# Substitutions in a nanobody modelled against ADP-ribose 1''-phosphate phosphatase

The target is ADP-ribose 1''-phosphate phosphatase from Wickerhamomyces.

Target sequence: MSINYIKGDLLKLLKSPIQKYILHSCNCLGSWGGGFAYQLSNRYPQARQAYERYCSDNTNTLGTAILIPSDDHKYQIICLFTSMGGGGLQDSPNEILKNTEKALNHLKTKIDEDSEIHMPMINSGIFRTPWEDTTNILQKFNYKYNVYVL

Starting nanobody, numbered sequentially along the chain: QVQLQESGGGLVQAGGSLRLSCAASGRTSSLIIMGWFRKAPGKEREFVAAIFVLFGFTYYADSVKGRFAFSRDNAKNTVYLQMNSLKPEDTAVYYCVAAEKFSLRWASSSSWSYWGQGTQVTVSS

The structures and binding effects described here all come from prediction, not measurement.

## 1. F52Q, Y59W and S103D

Together, F52Q, Y59W and S103D are thought to leave the binder about as able to bind as the starting design, which remains the incumbent. In CDR2, Q52 trades the phenylalanine's contacts with target P69 and Q76 for a hydrogen bond to the backbone of target L67, while W59 keeps target H73 and reaches P69. In CDR3, D103 puts a negative charge near the target's D112. Gains and penalties may be cancelling.

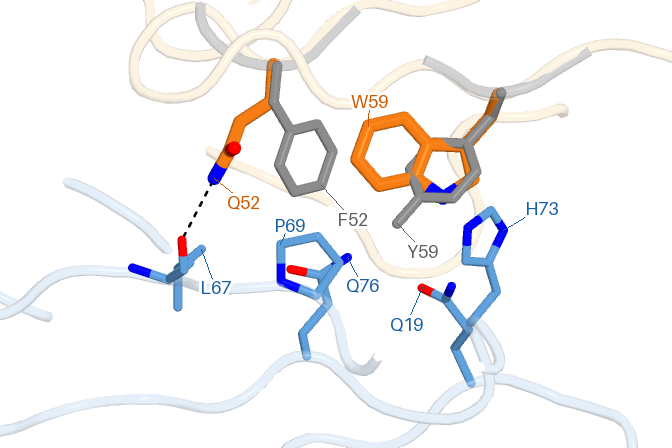
Y59W and F52Q near target L67, P69, H73 and Q76, with old side chains gray, new ones orange and target residues blue. In every panel, a dashed line is a polar contact in that particular model; the description keeps to bonds found in a majority of the models.

## 2. F52V, K101N and L104W

With F52V, K101N and L104W, predicted binding drops steeply, and the mutant cannot be placed reliably on the target. Two well-connected CDR3 residues change at once. K101 hydrogen-bonds to the backbone of target K108 and lies along T109 and K110; L104 sits against target Q19, K20, Y21 and Q76. Asparagine may be too short and tryptophan too bulky, but neither can be separated from the change at 52.

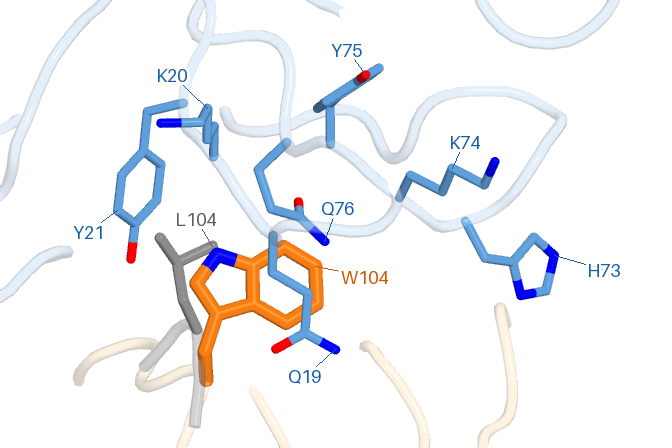
L104W beside target Q19, K20, Y21 and Q76.

## 3. F55D

F55D has a much lower predicted affinity than the incumbent. The CDR2 phenylalanine rests on target A50, Y54 and I68, a largely hydrophobic patch, and with aspartate there no dependable complex emerges. The likely reason is that a carboxylate must shed water to sit on this surface and gets little in return.

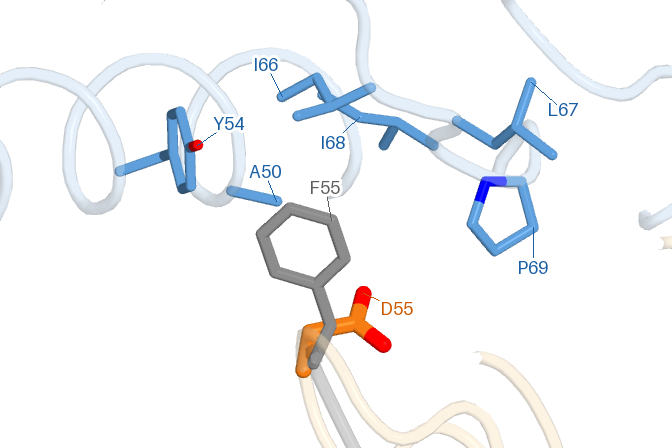
F55D, laid onto the earlier design's pose, near target A50, Y54 and I68.

## 4. W106Y

Should the binder carry W106Y, its affinity is expected to hold roughly steady, so the incumbent stays. The CDR3 tryptophan hydrogen-bonds to Q19 in a target loop, whereas tyrosine only grazes that residue. Elsewhere, binder Y59 gains a hydrogen bond to target Q76. Either the Q19 bond is worth little or the new one makes up for it.

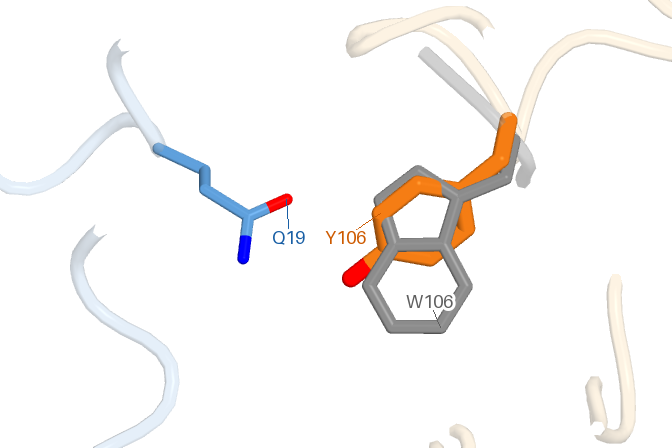
W106Y next to target Q19.

## 5. L104Y

For L104Y, computed affinity worsens. Locally the tyrosine looks attractive: it keeps the leucine's contacts with target Q19, K20, Y21 and Q76 and adds hydrogen bonds to the backbone of K20 and Q76. However, binder K101 loses its bond to the backbone of target K108. The larger ring may shift CDR3, giving up more at one end of the loop than it gains at the other.

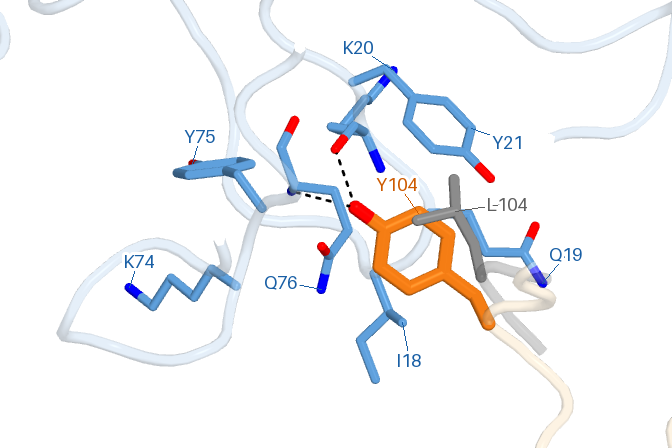
L104Y among target Q19, K20, Y21 and Q76.

## 6. I32Y, L54E and F55L

The combination of I32Y, L54E and F55L is predicted to leave the binder better able to bind, and it becomes the incumbent. In CDR1, Y32 keeps the isoleucine's contact with target K110 and extends to L67. Binder position 54 leaves target Y54 and I66 to form a salt bridge with K110, and L55 now covers the Y54 and I66 surface.

Nearby, binder F57 picks up target I68, and binder Y59 gains P69 and a hydrogen bond to Q76, while binder F52 loses P69. Pairing an exposed lysine while keeping the hydrophobic patch covered makes chemical sense, though no single substitution can take the credit.

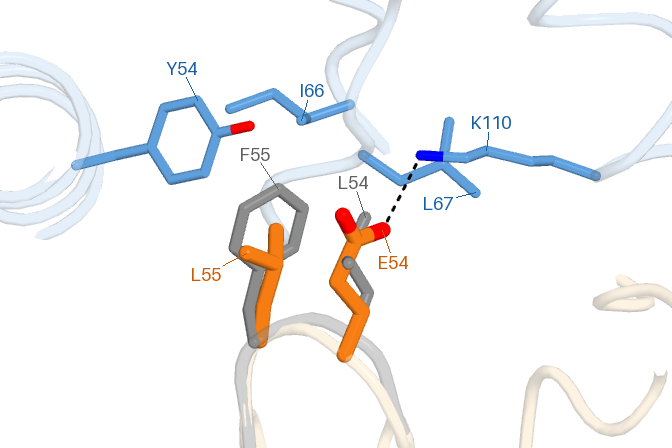
F55L and L54E near target Y54, I66, L67 and K110, with the old binder laid onto the new pose.

## 7. F52L and L55F

F52L with L55F moves predicted binding downward. Position 52 hardly engages the target either way: phenylalanine brushes target L67 and Q76, and leucine only L67. F55 meets the same target Y54 and I66 as the leucine does. Binder Y59 loses target H73, hinting at a shift in CDR2, but the contacts do not clearly explain the decline.

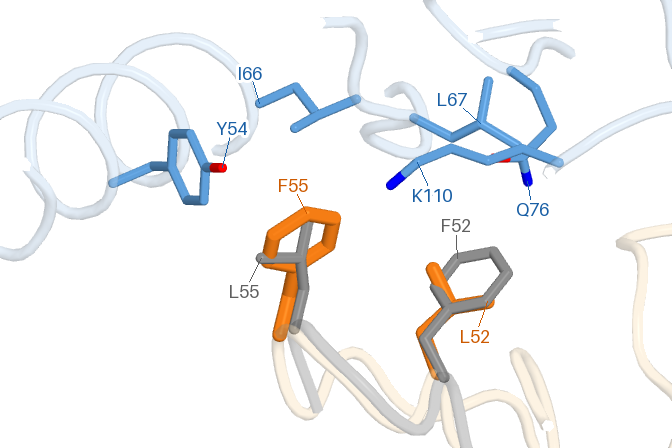
L55F and F52L near target Y54, I66, L67 and Q76.

## 8. Y32W

Against the incumbent, Y32W has a far lower modelled affinity. Tryptophan lies against target L67 and K110 just as tyrosine does, so the contacts do not account for the loss. Perhaps the larger indole fits poorly beside target K110, which also serves binder E54, K101 and F102.

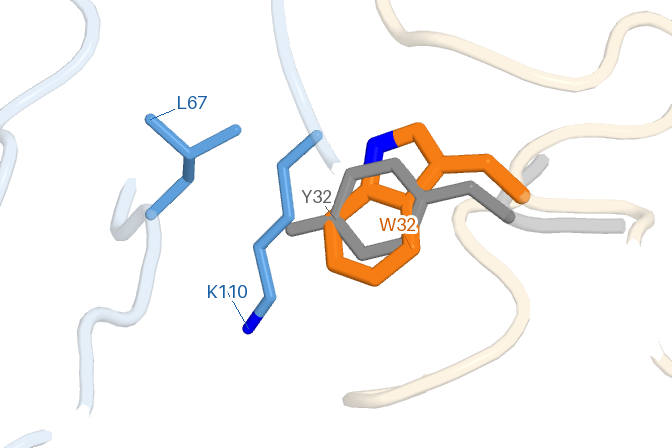
Y32W against target L67 and K110.

## 9. K101W

If the binder carries K101W, its affinity is expected to fall sharply, and no convincing docked arrangement is found. In the incumbent, the lysine runs along target T109, K110 and I111 and hydrogen-bonds to the backbone of K108, around the end of a helix. Backbone carbonyls at such a site suit an amine on a flexible chain, which a rigid indole probably cannot imitate.

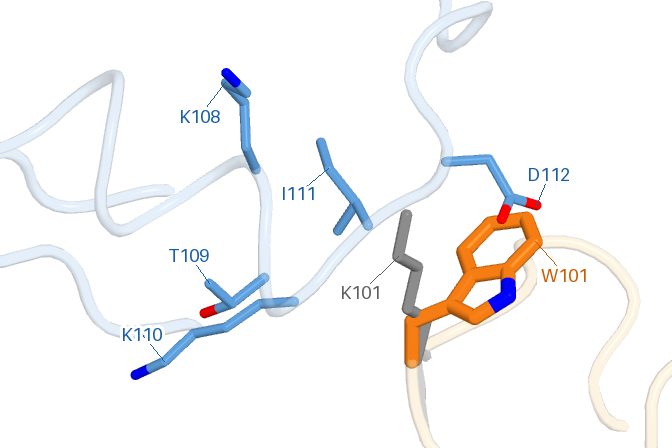
K101W, laid onto the earlier design's pose, beside target K108 to D112.

## 10. K101F

K101F also greatly worsens predicted affinity and leaves the binder's position uncertain. Phenylalanine is smaller than tryptophan, but it has no side-chain donor for the backbone of target K108. The two mutants suggest that aromatic surface cannot replace the lysine's reach and polar tip.

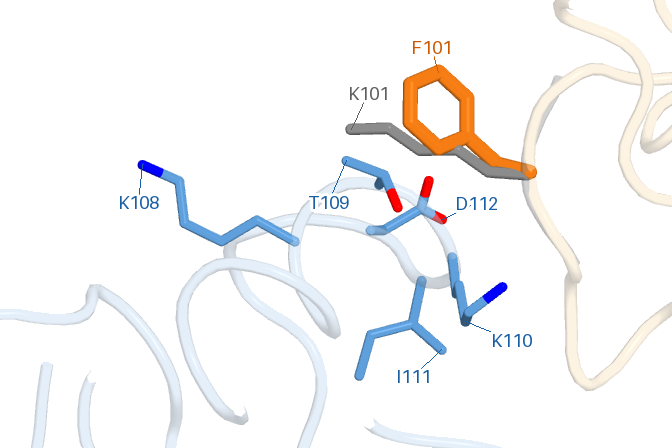
K101F beside target K108 to D112.

## 11. F52T and F57S

F52T and F57S together are thought to make the binder better at binding, and this mutant takes over as incumbent. T52 has no persistent target contact, where phenylalanine had only glancing ones with L67 and Q76. S57 keeps target P69 but gives up A50 and I68. Contacts only disappear, so they do not explain the gain. Removing bulk may let CDR2 settle more comfortably, but this mutant alone cannot say which substitution helps.

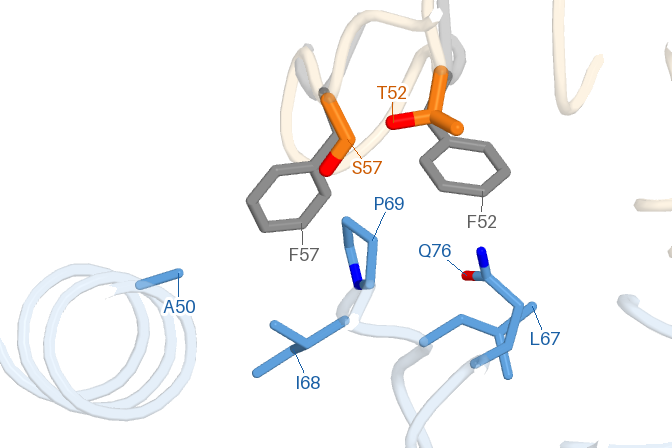
F57S and F52T near target A50, L67, I68, P69 and Q76.

## 12. Y59T and K101L

With Y59T and K101L, computed binding heads far downward, and the model settles on no trustworthy complex. Threonine is probably too short to replace binder Y59, which touches target P69 and H73 and hydrogen-bonds to Q76. Leucine at 101 retains aliphatic character but cannot donate to target K108. That fits the earlier lysine replacements, although either substitution could be responsible here.

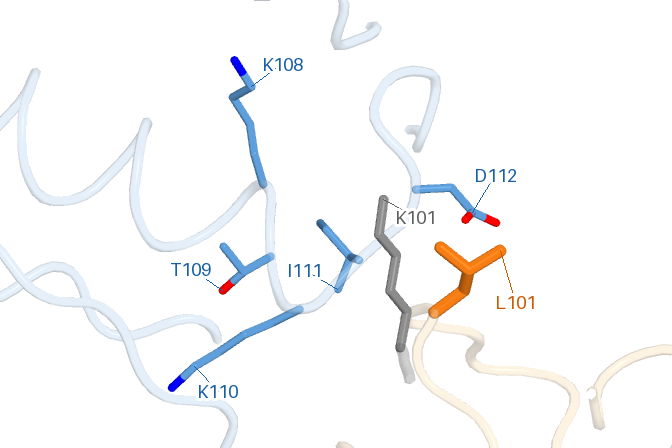
K101L, laid onto the earlier design's pose, beside target K108 to D112.

## 13. Y32Q and L55F

Predicted affinity for Y32Q with L55F is much lower than the incumbent's. Q32 loses target L67 and only skims K110. F55 moves off target Y54 and I66 onto A50, L67 and I68, and binder Y59 loses target P69. Both the missing ring at 32 and the relocated side chain at 55 are plausible causes.

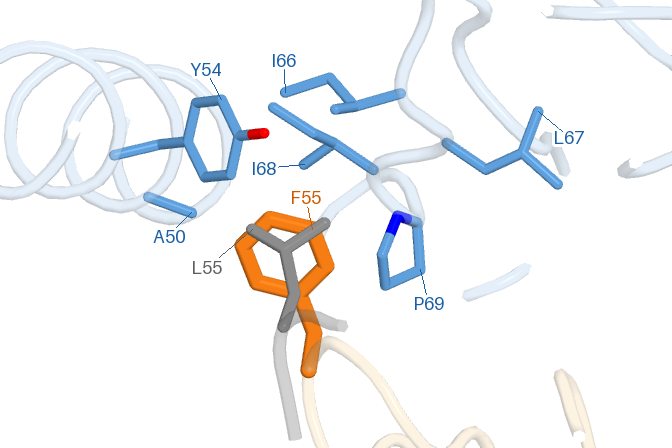
L55F among target A50, Y54, I66, L67 and I68.

## 14. T58S, K101T and L104S

Should the binder carry T58S, K101T and L104S, its affinity is predicted to fall a long way, with no reliable binding geometry. Binder T58 makes only marginal contact with target H73, so suspicion falls on CDR3. Threonine at 101 is unlikely to reach target K108, and serine at 104 would leave much of the surface around target Y21 uncovered.

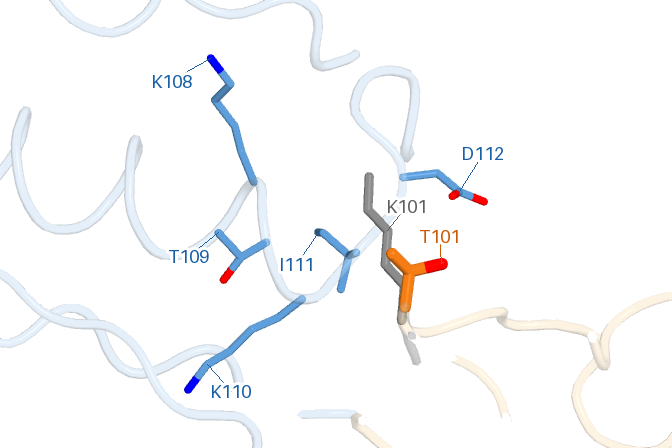
K101T, laid onto the earlier design's pose, beside target K108 to D112.

## 15. S57F

For S57F, predicted affinity improves, and the mutant becomes the incumbent. Serine touches only target P69, while the restored phenylalanine covers A50, I68 and P69, presumably burying more hydrophobic surface.

This also clarifies mutant 11. The new incumbent differs from mutant 6 only by F52T, and has improved on it in successive steps. The earlier gain therefore appears to have come from T52, despite the loss of F57.

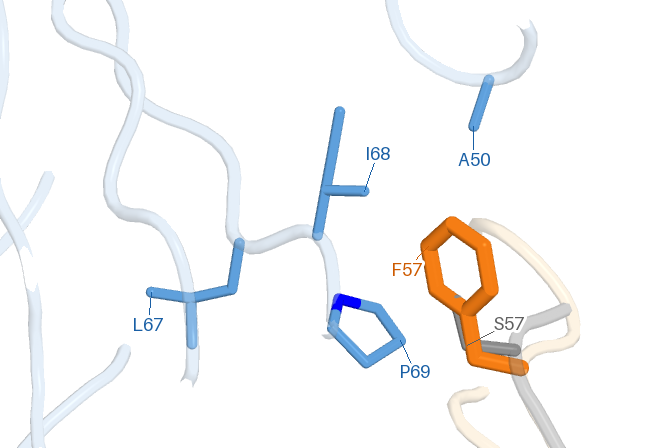
S57F near target A50, L67, I68 and P69.

## 16. F57L, Y59L and L104Y

F57L, Y59L and L104Y are expected to leave the binder far less able to bind, and its placement becomes unreliable. The substitutions remove the ring over target A50, I68 and P69, along with the tyrosine that touches target H73 and hydrogen-bonds to Q76. L104Y was already unfavorable alone in the starting design, so the damage may be spread across both loops.

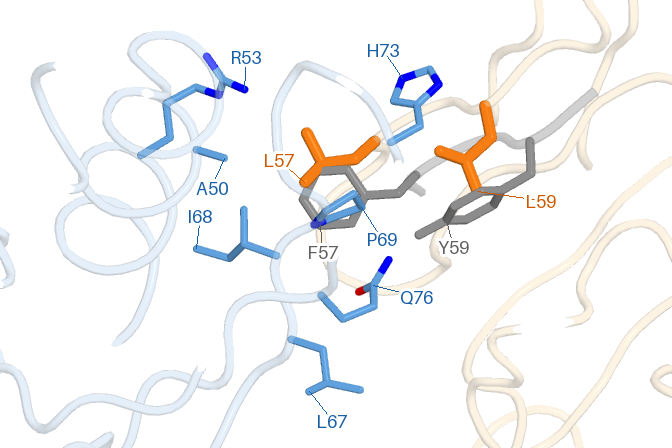
F57L and Y59L near target A50, I68, P69, H73 and Q76.

## 17. L55F, F57L and F102L

L55F, F57L and F102L send predicted binding sharply downward, again without a credible complex. In the incumbent's CDR3, F102 rests against target Y21, L67 and Q76, and its backbone hydrogen-bonds to that of target K110. Leucine could make the same backbone bond, but may fill the space too poorly to hold it in place. The accompanying CDR2 changes prevent a firm assignment.

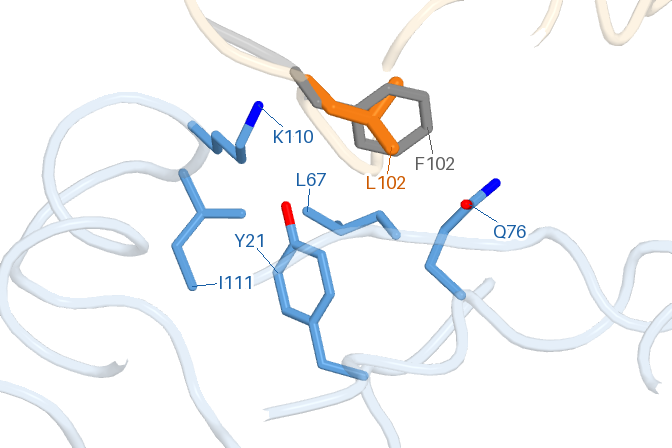
F102L near target Y21, L67, Q76 and K110.

## What the predictions favor for this target

The best design overall is mutant 15, which carries I32Y, F52T, L54E and F55L. It is predicted to bind far better than the starting nanobody, and its interface is modelled with confidence.

Final sequence: QVQLQESGGGLVQAGGSLRLSCAASGRTSSLYIMGWFRKAPGKEREFVAAITVELGFTYYADSVKGRFAFSRDNAKNTVYLQMNSLKPEDTAVYYCVAAEKFSLRWASSSSWSYWGQGTQVTVSS

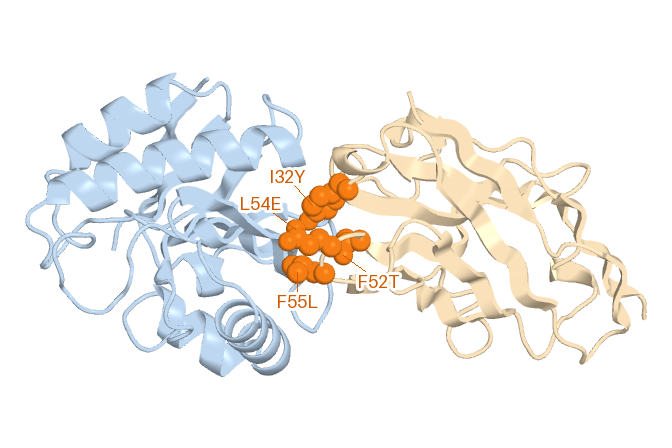
The final complex, with the target pale blue, the binder pale orange and side chains that differ from the start as orange spheres.

In CDR3, the predictions favor keeping lysine at 101, reaching the backbone of target K108; every mutant that replaces it fares far worse. F102 and L104 cover the strand surface around target Y21 and Q76. Leucine is preferred to tyrosine at 104, while F102 was never changed alone. Position 106 accepts tryptophan or tyrosine.

Around target K110, the favored arrangement is a tyrosine at binder 32, which also reaches target L67, and a glutamate at binder 54 for the salt bridge. These arrived together with L55, so their separate contributions are unknown.

In CDR2, the predictions favor hydrophobic cover from L55 over target Y54 and I66, and from F57 over target A50, I68 and P69. Binder Y59 supplies a ring for target H73 and a hydrogen bond to Q76. At 52, threonine does better than phenylalanine despite making no steady contact.

The clearest things to avoid are aspartate at 55, tryptophan at 32 and aromatic replacements for K101. Extra contacts also deserve caution, since the added hydrogen bonds of Y104 come with a lost bond elsewhere and weaker predicted binding.